Side-chain replacements in a minibinder for a bacterial dioxygenase

The target was the alpha subunit of a bacterial aromatic ring-hydroxylating dioxygenase.

Target sequence: MSVTAARTIPWSWYVDPAVLQLELDRIFHRFWQYVGRTDEVAEPGSFHTSRAGDVPVLLVRDGDGTLRAFLNVCRHRGSIVCKGSGRRETLQCPYHAWTYGLDGRLLKAPRSEREGGLEHEELGLVPLQLETWGPFVFVNPDLEAPSLRESLEDVPERVAAAGIDVDGLRFLTRAETEYEANWKICAENFLECYHCAVAHPGFSAVMNVSPDAYLLETSGFRMSQHGPPRPEPRGSYDPRGEVERSQFHLLFPGTVVNVMPGRPNFSIGPIVPLAPERTYRFLDYFVAPDADDIWIREMLAFDAQVGAEDRVLVERVQAGVRSGLLDEGRLMLESEQLIAHFQSLLVDALA

Starting binder sequence: GNEKLRQFLEDFEEEMRREGIPQLPYLEQLLKLIRAAKEFFEEEGEEGDPREARERYLDFQYYSLIQYPKYVKRGRSFREFARDYLDEVNR

In silico complex, binder last:
Amino acid sequence: MSVTAARTIPWSWYVDPAVLQLELDRIFHRFWQYVGRTDEVAEPGSFHTSRAGDVPVLLVRDGDGTLRAFLNVCRHRGSIVCKGSGRRETLQCPYHAWTYGLDGRLLKAPRSEREGGLEHEELGLVPLQLETWGPFVFVNPDLEAPSLRESLEDVPERVAAAGIDVDGLRFLTRAETEYEANWKICAENFLECYHCAVAHPGFSAVMNVSPDAYLLETSGFRMSQHGPPRPEPRGSYDPRGEVERSQFHLLFPGTVVNVMPGRPNFSIGPIVPLAPERTYRFLDYFVAPDADDIWIREMLAFDAQVGAEDRVLVERVQAGVRSGLLDEGRLMLESEQLIAHFQSLLVDALA
Amino acid sequence: GNEKLRQFLEDFEEEMRREGIPQLPYLEQLLKLIRAAKEFFEEEGEEGDPREARERYLDFQYYSLIQYPKYVKRGRSFREFARDYLDEVNR
């Protein structure tokens, strides 16, 4: 009897803290992750704090206008240096007032002139890799990682081909959600629309979810879904406009990019593991500058309804796998091919 | 084929003994096994049919992900695990 690729990773991997620690070390510390927008750090002296996996991130616009990313950790004894957002001429740790320049150099450690062996030039904030795609800021804790451009593959071109100029959109809002579920269950829920006809009646009334129209595609670390609205869509969301087809991309490990049919729109955000059975997500929404308030309200309500439906499903999966009495499932080879690809990437990164 | 797979499993058992792998946590043992198997099947694909080699690797990977931790938890040997896998493949 052949053991086939139709089986899942072990369900124990959705609860085991040792697996999460390896995922942090070998995946989240090694891959590009979306952390925020350039407008959150637009002016010289601006800072913004964020998170990439378990890594506390400090974004800083220096005096020259250069955008930089640092590990948000004081070199003294490990305190978080900055919280929230703001604008400063220097970055001072609140614990002992170790003070850093906007370029990350240690400028002052109070009373250190009375101490031997302290080399200020070796004690600056630890840099992270930072790159941007239009207004979207990504970081990578791995200073030797390939460029963001390579990791994005053809996503920027696919978005542009849909008629979306990402530099021409305006930021609308951030929506945040926490899940009582493992980060992989959240990613896997995003990666298939096999559940859509059953679980998303509003989405399915607007979007054509048939396997002949709703297409799946992988390339390297990109896992994509795309398809048209129904010929006669029903419901309050209006899919008419410049954008003819949806695009939904997951960039391994967990940056999602969404484009809906309709007026120009875009959303992006990370899947962030908090604990084996806790996950945080946010989505930053962008729309054309001239989008009308009614369309915006309906778009946000449409997406919120889908998100609420998915949260219930994801948490039910976590509850189901928790006991460990059964440790494996079955994937649908065609409908869930993106999950199979995601799990293959996961195992390869951990091995 | 199956003769090369048998040899790979014997070679990995020897590596385990030489490197002290059985004394590591089960998850690290499992991931080392999977890494070695990936390399073996990639070489098989280069010398033969890459698609067939990929399918064989995925079969081994999924079997190992589920079954190998059970052997470790019960103190059963890698040799016993390898024998059982070869028996499964040959059915």
């Amino acid at each position: 009897m052949s053991v086939t690729a139709a089986r899942t990773i072990p369900w124990s991997w959705y609860v085991d803290p040792a697996v999460l620690q390896l995922e942090l070390d070998r995946i989240f510390h090694r891959f590009w992750q979306y952390v925020g927008r350039t407008d959150e750090v637009a002016e010289p002296g601006s800072f913004h704090t964020s998170r990439a996996g378990d890594v506390p991130v400090l974004l800083v616009r220096d005096g020259d206008g250069t955008l930089r990313a640092f590990l948000n950790v004081c070199r003294h004894r490990g305190s978080i240096v900055c919280k929230g957002s703001g604008r400063r001429e220097t970055l001072q740790c609140p614990y002992h007032a170790w003070t850093y320049g906007l370029d990350g150099r240690l400028l002052k450690a109070p009373r250190s002139e009375r101490e031997g062996g302290l080399e200020h030039e070796e004690l600056g904030l630890v840099p992270l890799q930072l790159e941007t795609w239009g207004p979207f800021v990504f970081v990578n804790p791995d200073l030797e990682a390939p460029s963001l451009r390579e990791s994005l593959e053809d996503v920027p071109e696919r978005v542009a081909a849909a008629g979306i100029d990402v530099d021409g959109l305006r930021f609308l809002t951030r929506a945040e959600t926490e899940y009582e579920a493992n980060w992989k269950i959240c990613a896997e829920n995003f990666l298939e629309c096999y559940h859509c006809a059953v679980a998303h009646p509003g989405f399915s009334a607007v979007m054509n979810v048939s396997p002949d129209a709703y297409l799946l595609e992988t390339s390297g670390f990109r896992m994509s879904q795309h398809g048209p609205p129904r010929p006669e869509p029903r419901g309050s969301y209006d899919p008419r406009g410049e954008v003819e087809r949806s695009q939904f991309h997951l960039l391994f490990p967990g940056t999602v990019v969404n484009v809906m049919p309709g007026r120009p729109n875009f959303s992006i955000g990370p899947i962030v593991p908090l604990a084996p059975e806790r996950t945080y997500r946010f989505l930053d929404y962008f729309v054309a500058p001239d989008a009308d308030d009614i369309w915006i309200r309906e778009m946000l309500a449409f997406d919120a309804q889908v998100g609420a439906e998915d949260r219930v499903l994801v948490e039910r999966v976590q509850a189901g796998v928790r006991s460990g009495l059964l440790d494996e499932g079955r994937l649908m080879l065609e409908s869930e091919q993106l999950i199979a690809h995601f799990q293959s990437l996961l195992v390869d990164a951990l091995a | 084929g199956n003769e090369k797979l048998r040899q790979f499993l014997e070679d990995f058992e020897e590596e385990m003994r030489r490197e002290g792998i059985p004394q590591l946590p089960y998850l690290e043992q499992l991931l080392k096994l999977i890494r070695a198997a990936k390399e073996f099947f990639e070489e098989e694909g280069e010398e033969g049919d890459p698609r067939e080699a990929r399918e064989r690797y995925l079969d081994f990977q999924y079997y190992s992900l589920i079954q190998y931790p059970k052997y470790v938890k019960r103190g059963r040997s890698f040799r016993e695990f390898a024998r059982d896998y070869l028996d499964e493949v040959n059915r």

All structures and outcomes described here were predicted by computation, and none was measured.

The first round, Leu30→Met + Lys38→Leu in the binder's second helix, ranked worse than the starting design. Position 30 only grazed the target's Trp13 with either side chain. Lys38, however, had rested against the target's Asp348 and formed a salt bridge with it, whereas uncharged leucine hardly reached it. That loss was a plausible cause, though the two replacements were not separated. The starting design remained the incumbent.

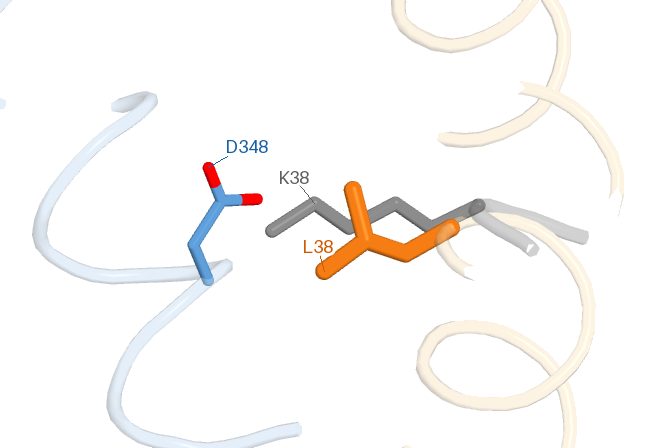
Lys38→Leu beside the target's Asp348, with the old side chain in gray, the new one in orange and target residues in blue. These views use one predicted model apiece and draw its polar contacts as dashes; the description keeps to bonds found in a majority of the models.

Glu28→Pro + Leu31→Ala was strongly disfavored by the calculation, which could no longer place the binder reliably. Glu28 had made no consistent target contact, while Leu31 had nestled against the target's Leu350 and Ala351. Alanine removes most of that nonpolar surface and proline tends to disrupt a helix, so either could have been responsible.

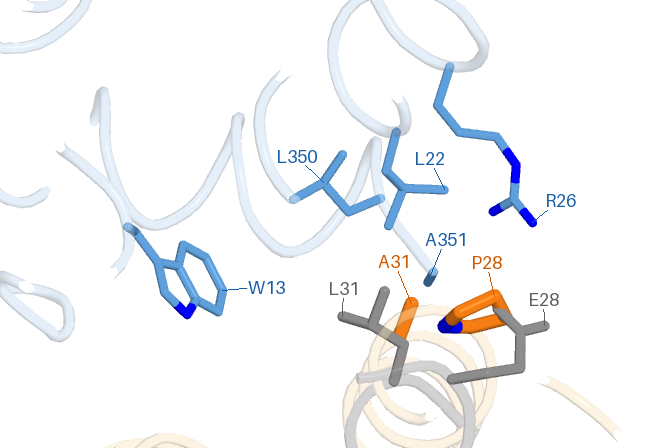
Glu28→Pro and Leu31→Ala, shown with the target's Trp13, Leu22, Arg26, Leu350 and Ala351.

Leu31→Val, made alone, ranked far worse and also left the binding arrangement uncertain. Valine is hydrophobic too, but it is shorter and branches next to the backbone, which suits a helix less well. The patch at the target's Leu350 and Ala351 apparently needed leucine's reach and shape.

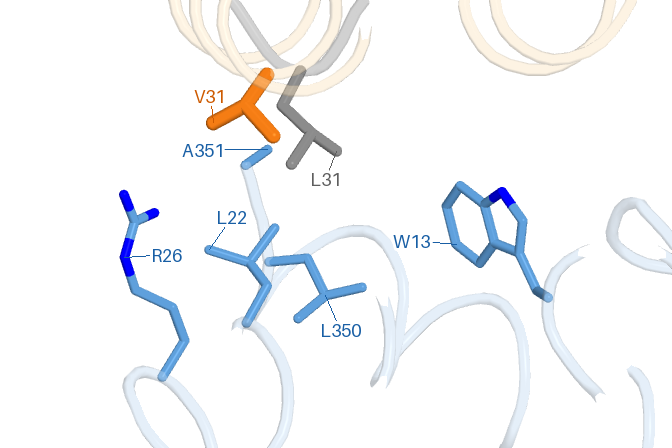
Leu31→Val with the target's Trp13, Leu22, Arg26, Leu350 and Ala351.

The calculation disfavored Ile34→Leu + Glu88→Tyr. Ile34 had sat snugly against the target's Val347 and Ala351, but its isomer leucine only brushed them. Tyr88, in the binder's fourth helix, gained a marginal contact with the target's Thr4, and the binder's Asp59 lost its contact with the target's Val3. Looser packing at position 34 may have mattered, although the pairing left this unproven.

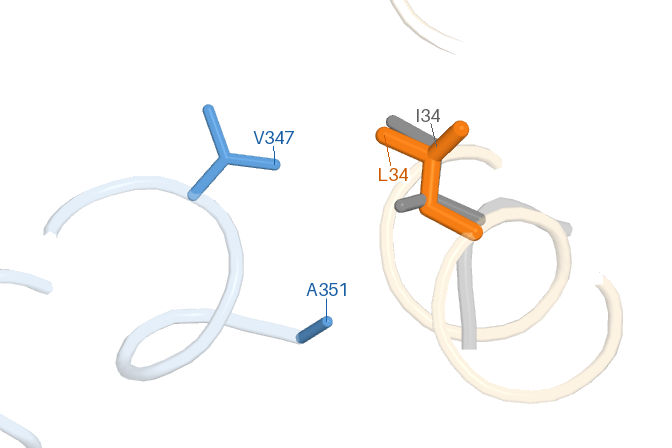
Ile34→Leu next to the target's Val347 and Ala351.

Met16→Leu + Ile66→His left the ranking essentially unchanged, and the incumbent stayed. Position 16, in the first helix, had no lasting target contact either way. In the third helix, His66 preserved isoleucine's packing against the target's loop residues Pro10 and Glu328 and added a hydrogen bond to the target backbone at Thr8. The extra bond brought no evident net gain, perhaps because polar groups must give up water to pair.

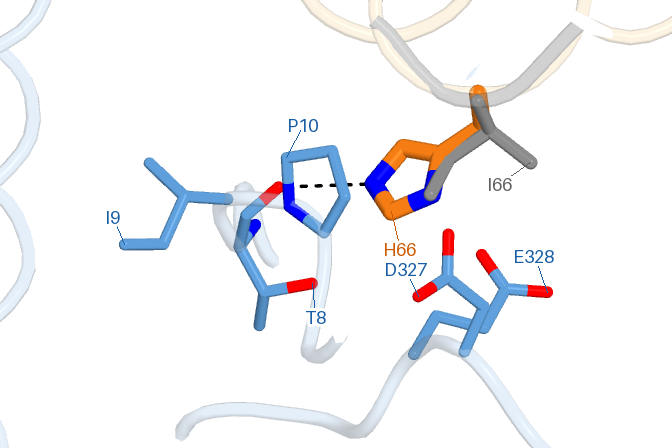
Ile66→His among the target's Thr8, Ile9, Pro10, Asp327 and Glu328.

Tyr62→Leu ranked worse. The tyrosine had lain against Val3 near the target's amino terminus, while the smaller leucine merely skimmed the target's Thr4 and Arg7. The binder's Tyr63 and Leu65 picked up contacts, but its Arg54 lost a hydrogen bond to the target's Ser344 and its Asp59 again left Val3. The aromatic ring seemed to help seat the third helix as a whole.

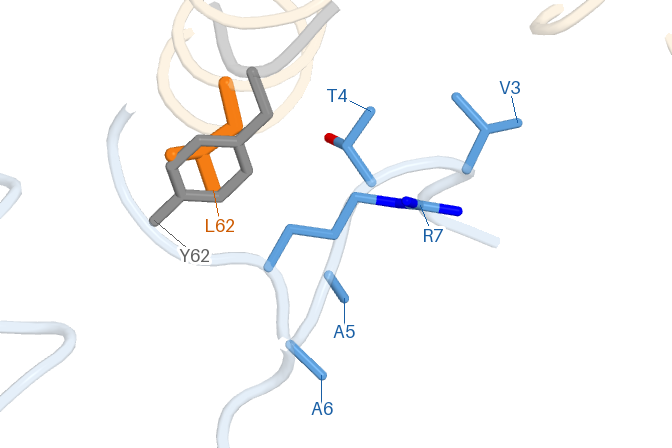
Tyr62→Leu alongside the target's Val3, Thr4, Ala5, Ala6 and Arg7.

Gln61→Arg + Val89→Arg was favored by the calculation and became the incumbent. Gln61 had leaned on the target's Val347. Arginine kept that contact and also packed against and hydrogen-bonded to the target's Ser344, as befits a long carbon chain with a polar tip. The binder's Asp59 shifted from the target's Val3 to Thr4. Position 89 made no regular target contact before or after, so Arg61 was the likelier contributor, but it was never tested alone.

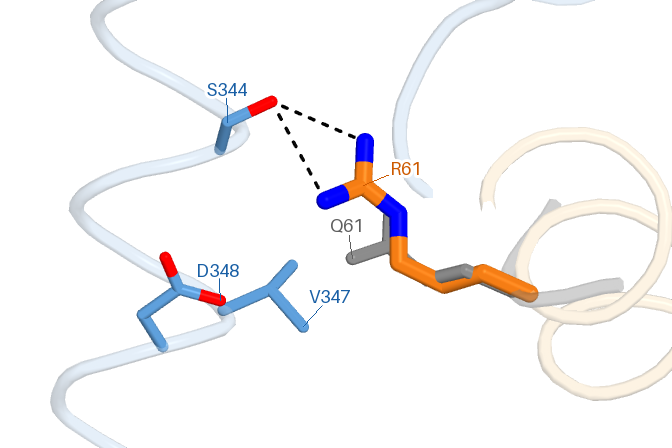
Gln61→Arg with the target's Ser344, Val347 and Asp348.

With Leu31→Asn + Glu55→Arg, the design ranked far worse and had no dependable placement on the target. Glu55, in the third helix, had touched the target's Ser2, and arginine reversed its charge. Asparagine put a short polar group where Leu31 had met the target's nonpolar Leu350 and Ala351. Given the valine result, position 31 could have accounted for the drop, though Arg55 was not cleared.

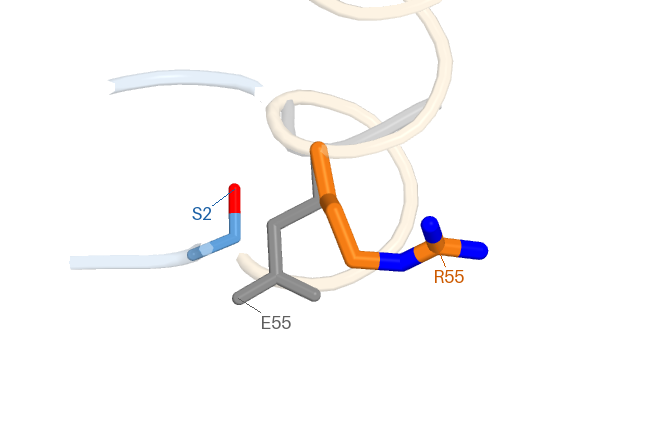
Glu55→Arg near the target's Ser2, with the variant laid onto the earlier design's pose.

Ile66→Met ranked better and was carried forward alongside both arginines. Methionine touched the same target residues as isoleucine, Pro10 and Glu328, while the binder's Glu55 gained a hydrogen bond to the target's Thr4. A flexible, unbranched side chain may have let the helix settle more comfortably against these loops, although the contacts at position 66 did not themselves explain the gain.

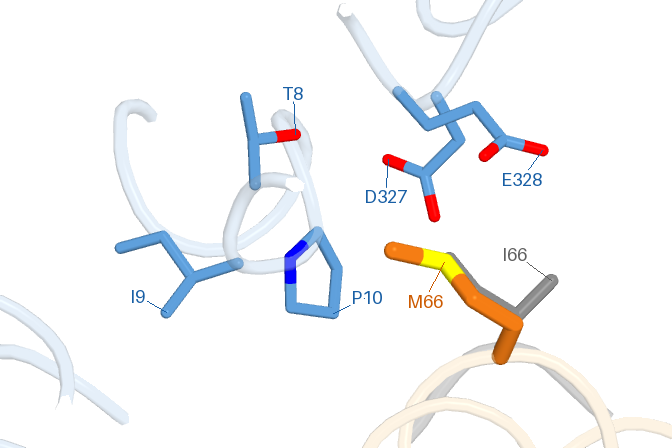
Ile66→Met among the target's Thr8, Ile9, Pro10, Asp327 and Glu328.

Lys38→Tyr was disfavored relative to this new incumbent. Lys38 had still packed against the target's Asp348, though no longer with a salt bridge, and tyrosine gave up the contact. The binder's Arg61 formed a salt bridge with Asp348, but its Glu55 lost the bond to the target's Thr4. As the earlier leucine had suggested, a flexible, positive side chain seemed best suited to this acidic spot.

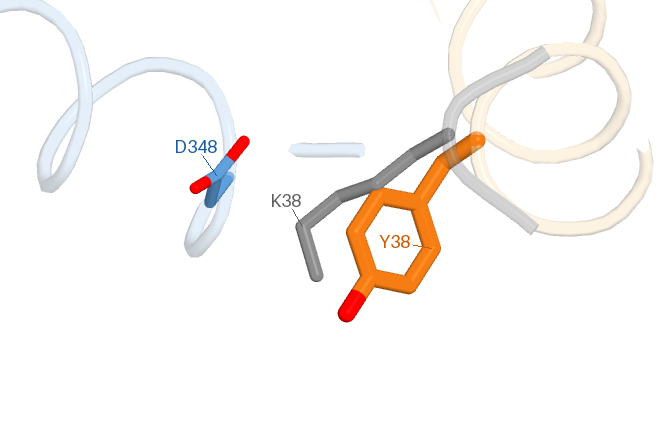
Lys38→Tyr beside the target's Asp348.

Leu30→His ranked far worse. Leucine's faint contact with the target's Trp13 disappeared, as did the hydrogen bond from the binder's Glu55 to the target's Thr4. These small losses did not readily explain so large a drop. Leu30 may have supported the binder's own packing in a way that polar histidine could not.

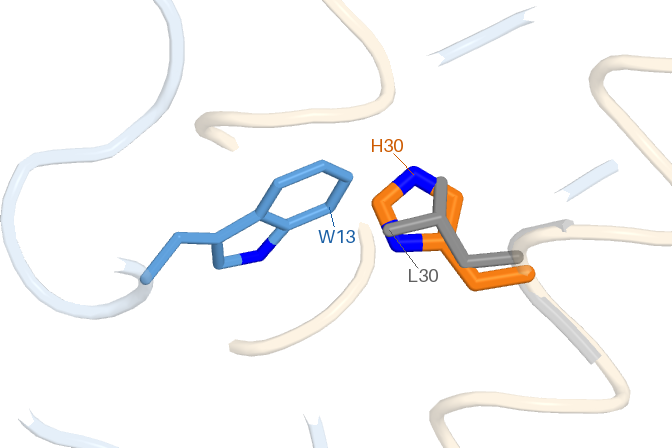
Leu30→His near the target's Trp13.

The calculation was indifferent to Asn2→Ser, so it was not kept. Neither side chain, at the start of the binder's first helix, engaged the target. The binder's Ile34 lost its contact with the target's Ala351, at no apparent cost.

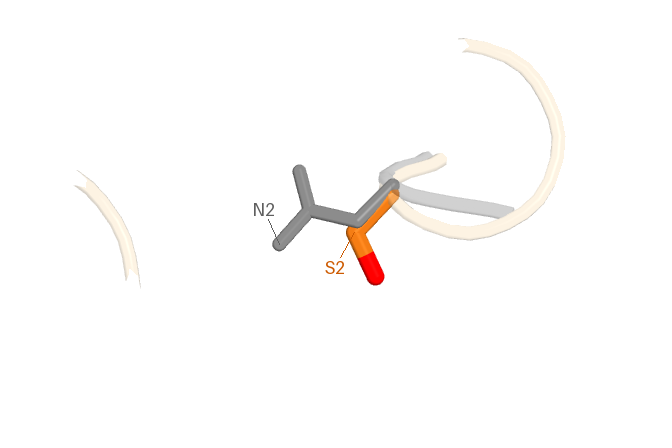
Asn2→Ser, with no target residue close enough to be drawn.

Leu27→Phe + Tyr57→Arg was heavily disfavored, and no trustworthy arrangement of the complex emerged. Leu27 had fitted into a hydrophobic patch formed by the target's Trp13, Ala18, Val19 and Leu22, whereas Tyr57 had only just reached the target's Asp348. A rigid phenyl ring may have overfilled the patch, or losing Tyr57 may have unsettled the binder's fold.

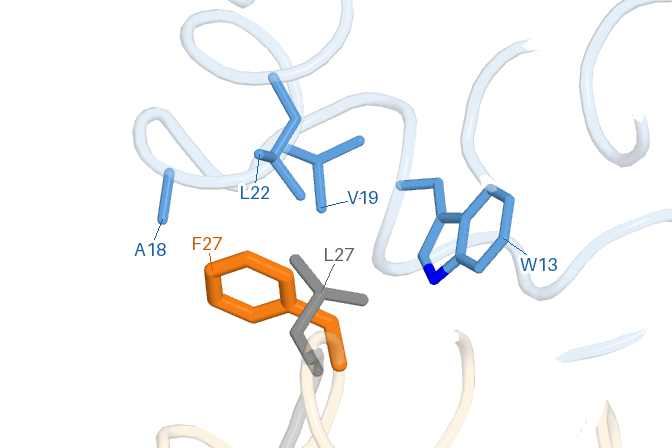
Leu27→Phe with the target's Trp13, Ala18, Val19 and Leu22.

Glu28→Ala + Lys38→Glu ranked far worse. In the incumbent, Glu28 had formed a salt bridge with the target's Arg26, which alanine could not maintain, and Glu38 brought a negative charge close to the target's Asp348. The binder's Arg61 paired with Asp348 but stopped packing against the target's Ser344, and its Glu55 traded the bond to the target's Thr4 for contact with Ser2. Both replacements looked electrostatically costly, and their shares could not be separated.

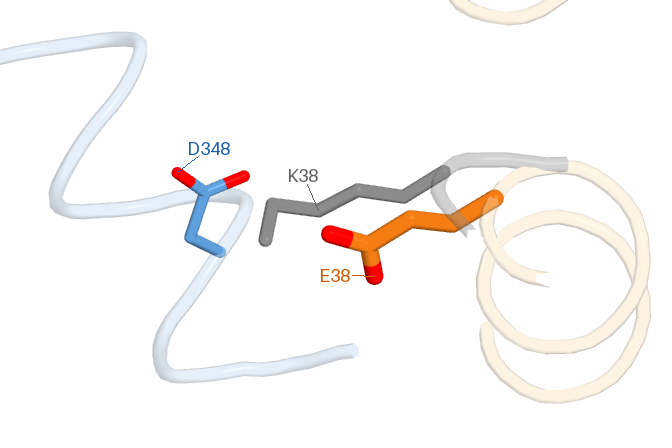
Lys38→Glu beside the target's Asp348.

The best design overall carried Gln61→Arg + Ile66→Met + Val89→Arg. It ranked better than the start, and its interface was predicted with confidence.

Final binder sequence: GNEKLRQFLEDFEEEMRREGIPQLPYLEQLLKLIRAAKEFFEEEGEEGDPREARERYLDFRYYSLMQYPKYVKRGRSFREFARDYLDERNR

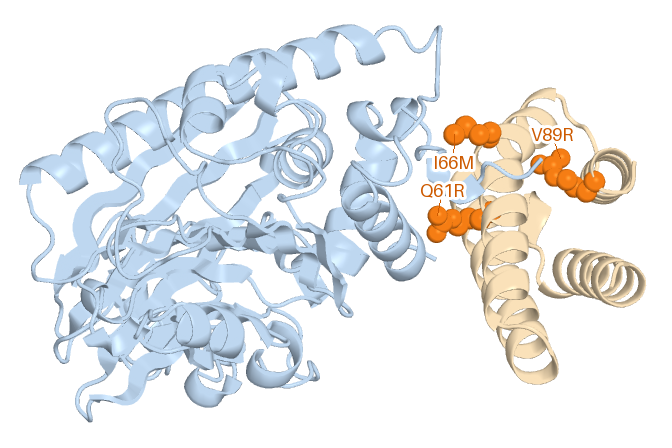
The whole final complex, with the target in pale blue, the binder in pale orange and the side chains that differ from the start as orange spheres.

Taken together, the predictions favored closely fitted aliphatic side chains on the binder's second helix: Leu27 against the target's Trp13, Ala18, Val19 and Leu22, Leu31 against Leu350 and Ala351, and Ile34 against Val347 and Ala351, with leucine retained at position 30. Around these they favored complementary charges, with Glu28 facing the target's Arg26 and Lys38 facing Asp348.

On the third helix, they favored Arg61 spanning the target's Ser344 and Val347, flexible Met66 against Pro10 and Glu328, and aromatic Tyr62, which in the best design packed against and hydrogen-bonded to the target's Arg7 and Glu328. The binder's Leu65, never varied, rested on the target's Pro10 and Trp13, and its Glu55 and Asp59 met Thr4.

The clearest things to avoid, according to single replacements, were a shorter side chain at binder position 31, histidine at 30, tyrosine at 38 and leucine at 62. Paired replacements also argued, less firmly, against extra bulk at 27, leucine at 34, loss of the acid at 28 and a negative charge beside the target's Asp348.